Refining a minibinder against an LprI family lysozyme inhibitor

The surface covered by this binder belongs to a lysozyme inhibitor of the LprI family from Burkholderiales. It is built from helices and adjoining loops, where nonpolar side chains lie among charged and polar groups. The binder is a helical protein of 65 residues. All structures and binding effects described here are computed estimates, and none has been checked by experiment.

Target sequence: MRCTLLALATVSIVTLSHAKVDCKKAMTTLDINACAQADFEVVEKKLNDTYRRVMKSLSKPDEGLAYAEIKKGLIEAQRAWVVFRQKDCDAYYTLHASGTIRTVMYIGCMQNHAEQRIKALEEYAL

Starting binder sequence: MKKEELEKFREKSSRFEAYFVIQLLGASDEEIEFYIELFSKRNKRTVNEEKIKEFREILKILKSD

The two are predicted to dock like this:
Amino acid sequence: MRCTLLALATVSIVTLSHAKVDCKKAMTTLDINACAQADFEVVEKKLNDTYRRVMKSLSKPDEGLAYAEIKKGLIEAQRAWVVFRQKDCDAYYTLHASGTIRTVMYIGCMQNHAEQRIKALEEYAL
Amino acid sequence: MKKEELEKFREKSSRFEAYFVIQLLGASDEEIEFYIELFSKRNKRTVNEEKIKEFREILKILKSD
């Protein structure tokens, strides 16, 4: 019974923390970068969910060795793609190094790659 | 009014496009054109000449006195 009173106080603190951010009205560099990061994280979750769904669809044994070979190839491709995206977006960040815009442009680069990768992975959803 | 014009731009644009424009408010005209060119090259699948004109128009409005 005593532990339940402490949980109520914690909920109040969290509520106050979330009341001040409106990404539809973000104007400062700090708010814009935070909002862009949050938008990217939604897309990154969708990418990871898509990858897992595709991998699950290729783990069924009834299509013989073709599914195993496709799965192996996609595992290797995804690992290489993660490295590629990071290096490409690091270069793109450097291209913008003279301004405060560089961080939001980096985040946009990461998200754009993720969106394109989602579409490519969905071609393998059998 | 600048505030109303920005709100109209946000409604017909992606959130990222709004972030891009707002981050350019402190840039010189030469820097603005450089960054618009980079943005267009990177996003040519989703950004056409009409959107580029919209970037220039909103920046002109927001930077004016």

Initially, the binder's first helix meets the target loop around Lys24. Its second lies across target Ile32, Asp39, Ile101 and Val104, and its third reaches target Asp88, Tyr92 and His96. Each step makes one or more substitutions in the running best, the most favorable binder so far.

Step 1 changes Tyr35 to His and Leu38 to Ile in the third helix, and predicted binding is improved. His35 stays against target His96 and Ile101 but gives up tyrosine's hydrogen bond to Ser98. Position 38 keeps target Leu95 and trades His96 for Tyr92, while binder Tyr19 loses a hydrogen bond to target Asp39. The new shapes may fit better, though neither can be credited alone. Both substitutions are carried forward.

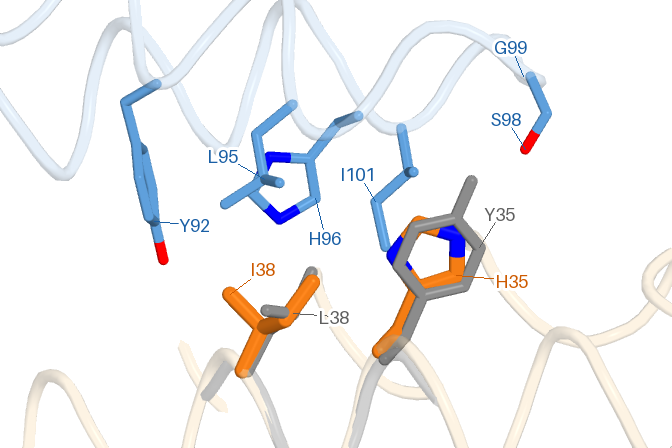
Tyr35 to His and Leu38 to Ile, with old side chains gray, new ones orange, and target residues including Tyr92, Leu95 and His96 blue. Only one of the repeated predictions is pictured each time, with dashes for its possible hydrogen bonds; some don't hold up in repeat predictions, and the text doesn't count them.

Step 2, Ile38 to Asn with Arg42 to Lys, leaves predicted binding essentially unchanged. Asn38 touches target Leu95 but no longer Tyr92. One turn along the helix, Lys42 preserves arginine's salt bridge to target Asp88 and its packing against Tyr92. The pair is not adopted.

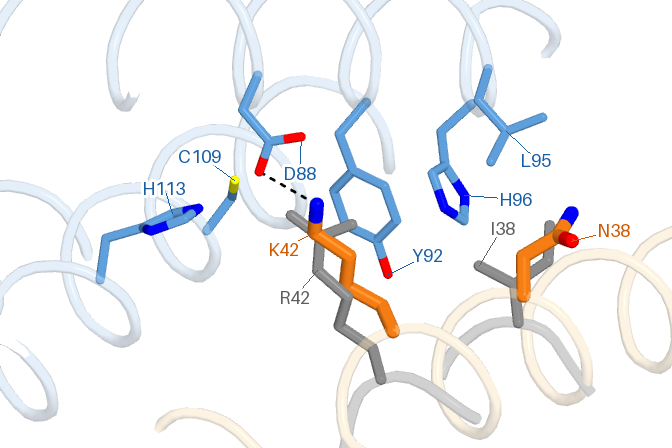
Ile38 to Asn and Arg42 to Lys beside target Asp88, Tyr92 and Leu95.

In step 3, Tyr19 to Gly and Glu31 to Lys give a far poorer predicted binder. From the second helix, Tyr19 rests on target Ile32, Cys35, Ala36 and Val104, whereas Glu31 in the third only grazes target Ser98. The variant cannot be placed reliably on the target. Replacing a well-packed ring with helix-weakening glycine is the likelier cause.

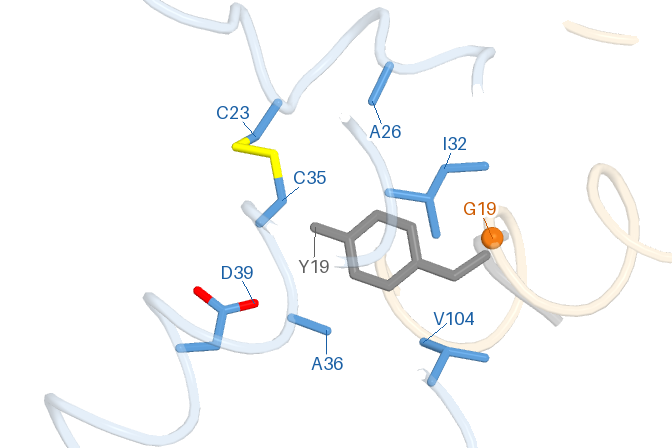
Tyr19 to Gly near target Ile32, Cys35, Ala36 and Val104.

Step 4 changes Gln23 to Met in the second helix, with predicted binding about the same. Methionine forfeits hydrogen bonds to target Thr29 and Thr100 but packs against these threonines, Ile32 and Ile101, perhaps an even exchange. Binder Tyr19 regains its bond to target Asp39, and binder Arg15 leaves target Cys23. The running best stands.

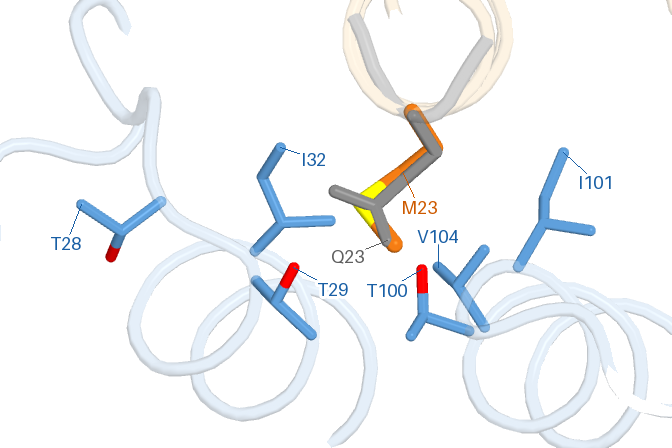
Gln23 to Met among target Thr29, Ile32, Thr100 and Ile101.

With Ala27 to Tyr in step 5, predicted binding is again little changed. This loop alanine has no lasting contact, while tyrosine lies against target Ile101 and hydrogen bonds to the backbone of Thr100 and Ile101. Binder Tyr19 also recovers its hydrogen bond. Lost packing of binder Arg10 on target Lys24 and binder Phe39 on target Met105 may offset these gains. Alanine stays.

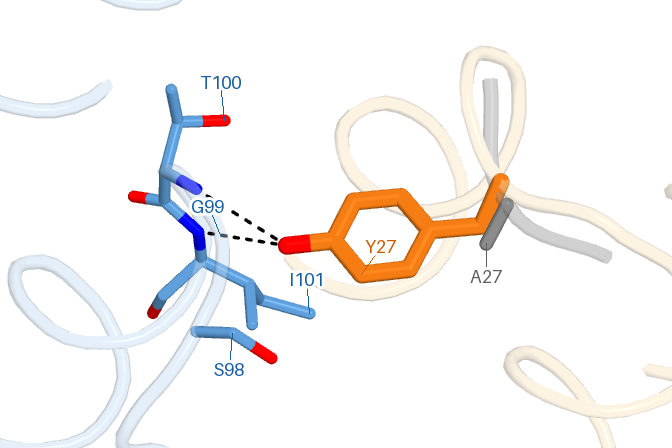
Ala27 to Tyr beside target Gly99, Thr100 and Ile101.

Step 6 combines Phe16 to Gly with Phe39 to Ile, and predicted binding is reduced. In the second helix, Gly16 loses the ring's contacts with target Val104, Met105 and Gly108. In the third, Ile39 only brushes target Tyr92 and Met105, where phenylalanine sits against the methionine. Lost packing at either site, or glycine's flexibility, could be responsible.

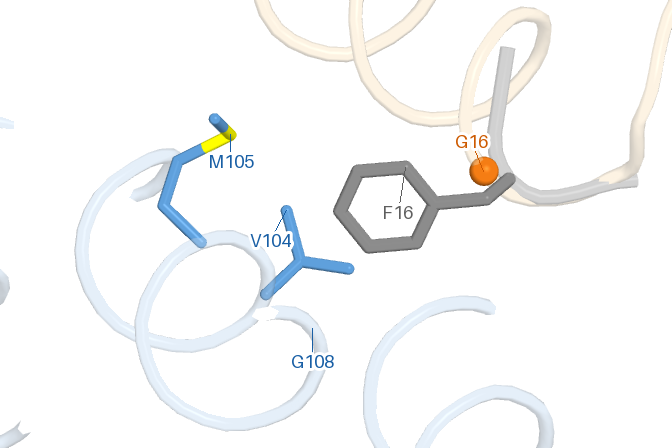
Phe16 to Gly opposite target Val104, Met105 and Gly108.

His35 to Asn and Arg45 to Asn, in step 7, make no appreciable difference to predicted binding. Asn35 replaces packing on target His96 and Ile101 with a hydrogen bond to His96. In a binder loop, Asn45 removes a positive charge near target Lys119. Despite the expected relief of repulsion, the pair offers no net gain and is set aside.

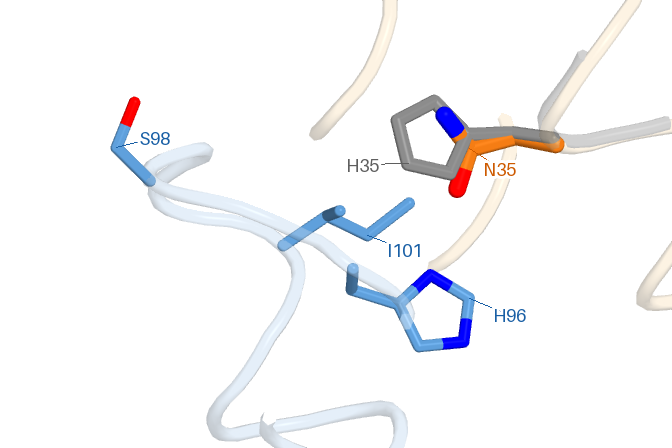
His35 to Asn near target His96, Ser98 and Ile101.

Step 8 changes Arg10 to Gln and Arg15 to Tyr, and predicted binding is greatly reduced. From the first helix, Arg10 hydrogen bonds to the backbone of target Lys24 and Ala26. From the second, Arg15 touches target Cys23 and forms a salt bridge with Asp39. No dependable arrangement emerges for the variant, suggesting that at least one arginine helps position the binder.

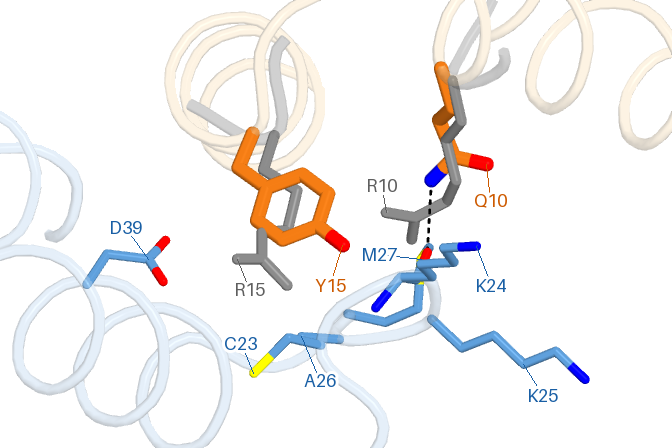
Arg10 to Gln and Arg15 to Tyr with target Cys23, Lys24, Ala26 and Asp39.

In step 9, Phe20 to Leu and Ile38 to Thr leave predicted binding roughly unchanged. Leu20, in the second helix, meets target Ile101 and Met105 just as phenylalanine does, so an aromatic ring seems optional here. Thr38 keeps target Leu95 and swaps Tyr92 for His96. Neither substitution is retained.

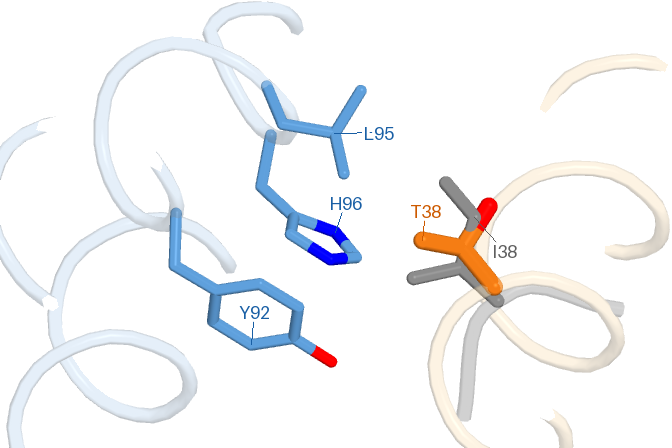
Ile38 to Thr beside target Tyr92, Leu95 and His96.

Step 10 pairs Arg10 to Lys with Phe39 to Ala and yields a much poorer predicted binder. Lysine keeps the backbone hydrogen bond to target Lys24, but loses that to Ala26 and the packing on Lys24 and Lys25. Its amine probably cannot span the loop as arginine's broad guanidinium group does. Ala39 also loses contact with target Met105, so either substitution may contribute.

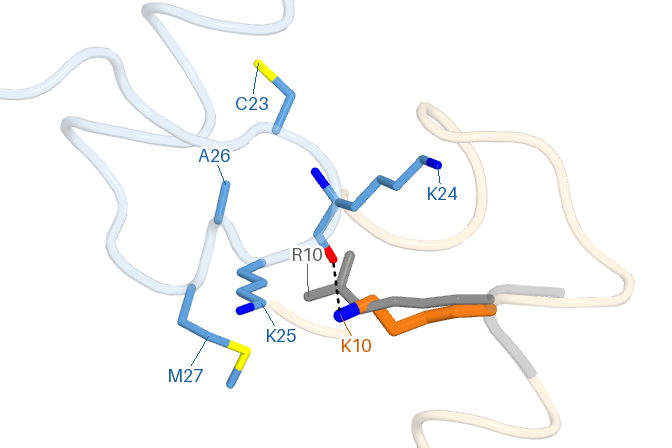
Arg10 to Lys at the target loop from Cys23 to Met27.

Step 11 makes Arg42 to Lys alone, and predicted binding is reduced. The salt bridge to target Asp88 and packing on Tyr92 survive, although binder Phe39 parts from target Met105. Charge alone apparently does not reproduce arginine's fit. The contacts do not clearly explain why lysine is tolerated alongside Asn38 in step 2.

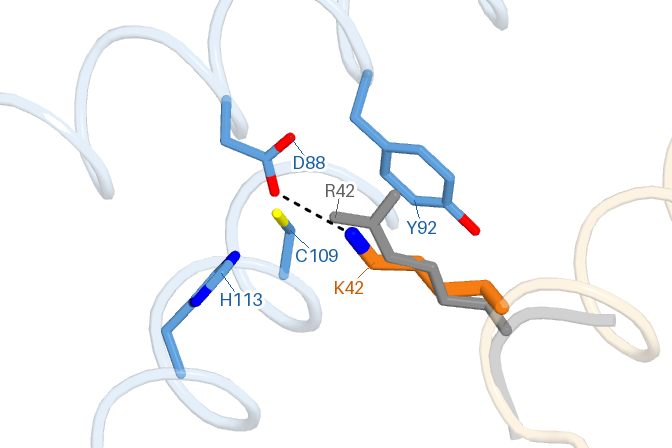
Arg42 to Lys near target Asp88, Tyr92 and His113.

After Leu6 to Ile and Arg42 to Tyr in step 12, predicted binding is sharply reduced. Ile6 maintains the first helix's contact with target Met27. Tyr42 still lies against target Tyr92 but has no charge to pair with Asp88. The missing salt bridge is the most plausible cause, though it is not isolated, and binder Arg15 also slips off target Cys23.

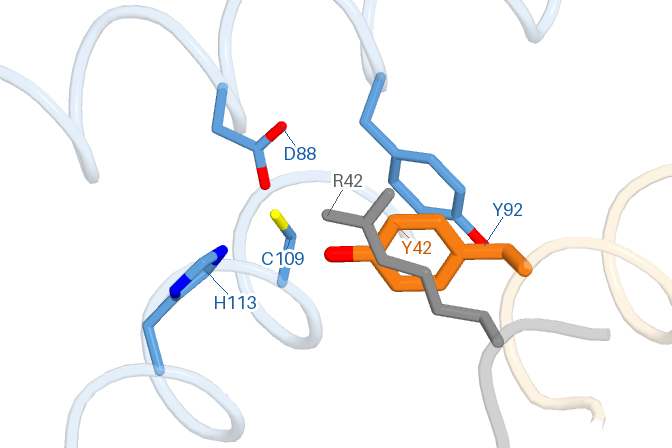
Arg42 to Tyr near target Asp88, Tyr92 and His113.

Step 13, Tyr19 to Met, gives a far poorer predicted binder. Methionine reaches target Ile32, Ala36 and Val104 but not Cys35. So large a penalty with such similar contacts suggests that a flexible chain fills this site less well than a broad, rigid ring.

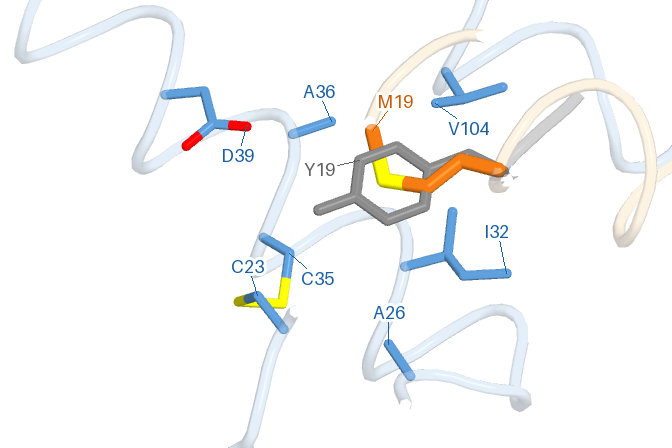
Tyr19 to Met among target Ile32, Cys35, Ala36 and Val104.

Step 14 changes Phe16 to Gln, and predicted binding is improved. Packing on target Val104, Met105 and Gly108 gives way to a hydrogen bond with Asn112. Binder Arg10 gains a bond to the backbone of target Cys23, while binder Arg10, Arg15 and Tyr19 each shed some packing. An amide partner apparently suits this spot better than a ring, and glutamine, unlike glycine, also favors a helix. This becomes the running best.

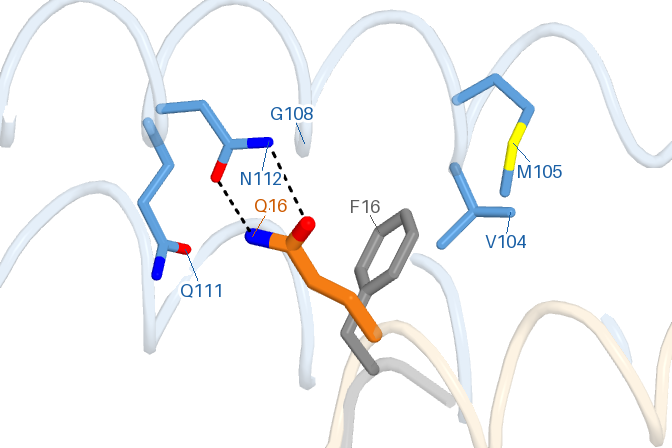
Phe16 to Gln opposite target Val104, Met105, Gly108 and Asn112.

Arg15 to Ile, in step 15, greatly reduces predicted binding. The salt bridge to target Asp39 disappears, and the short, neutral side chain scarcely reaches that residue or Cys23. Binder Asn43 also loses a hydrogen bond to target Asn112. Position 15 appears to need reach and positive charge, consistent with step 8.

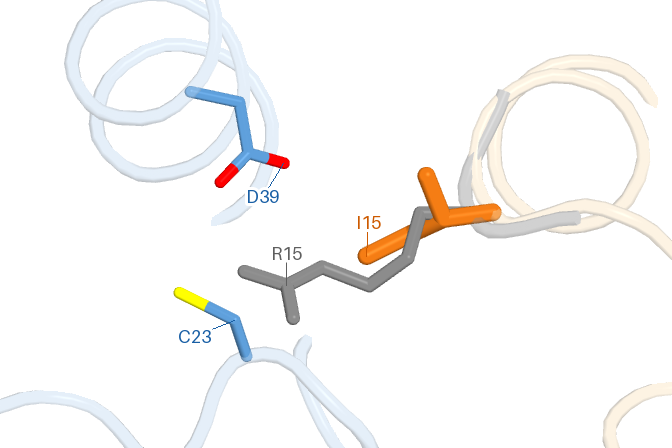
Arg15 to Ile beside target Cys23 and Asp39.

Step 16 changes Tyr19 to Val, producing a much poorer predicted binder. Tyrosine covers target Ile32, Ala36 and Val104, whereas the valine variant has no trustworthy placement. Together with the glycine and methionine results, this points to a need for the ring's size and shape.

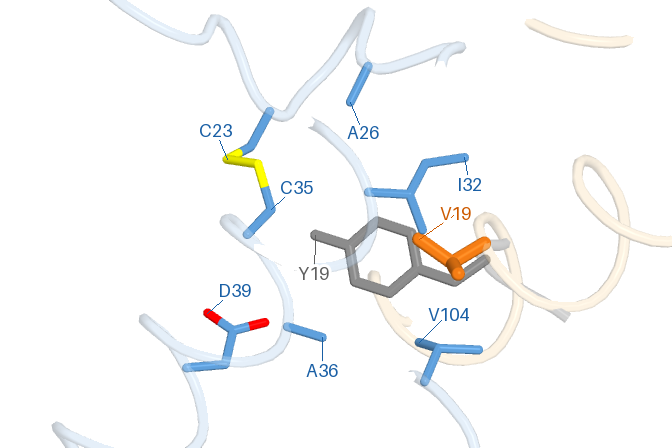
Tyr19 to Val near target Ile32, Ala36, Asp39 and Val104.

Step 17 combines Gln23 to Met with Ala27 to Tyr, and the result is a better predicted binder. Met23 exchanges glutamine's hydrogen bonds for packing across target Thr29, Ile32, Thr100 and Ile101. Tyr27 adds contact with target Ile101 and hydrogen bonds to the backbone there and at Thr100. Binder Arg10 and Tyr19 recover their packing, though Arg10 releases target Cys23. Each substitution alone was neutral earlier, so they may cooperate, or they may benefit from Gln16, now present. Both are kept.

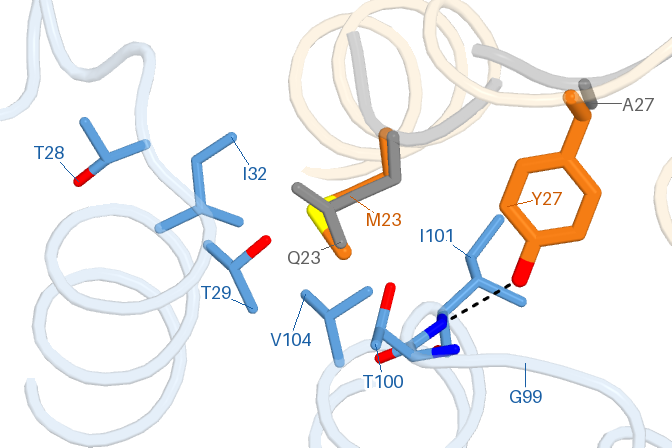
Gln23 to Met and Ala27 to Tyr around target Thr29, Ile32, Thr100 and Ile101.

The best design overall carries Gln16, Met23, Tyr27, His35 and Ile38. It is a far better predicted binder than the start, and its interface is modeled with confidence.

Final binder sequence: MKKEELEKFREKSSRQEAYFVIMLLGYSDEEIEFHIEIFSKRNKRTVNEEKIKEFREILKILKSD

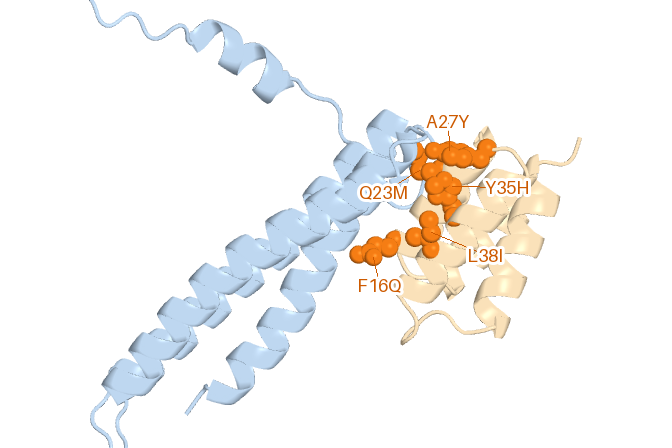
The final complex, with the target pale blue, the binder pale orange and side chains that differ from the start as orange spheres.

For this target, the predictions favor a large aromatic residue supported by arginines. Binder Tyr19 covers the patch around target Ile32 and Val104, and in the final model it also hydrogen bonds to Asp39. Binder Arg15 and Arg42 pair with target Asp39 and Asp88, respectively. Binder Arg10 holds the target's loop backbone, although its importance is inferred only from paired substitutions.

Around these anchors, the models prefer glutamine at binder position 16, facing target Asn112, and methionine at 23 together with tyrosine at 27, around target Thr100 and Ile101. Binder positions 20, 35 and 38 seem more tolerant, with His35 and Ile38 favored as a pair over the starting residues. The predictions argue against smaller side chains at 19, neutral ones at 15 or 42, and the assumption that lysine can replace arginine. Less certainly, they also disfavor glycine in the second helix and shrinking binder Phe39.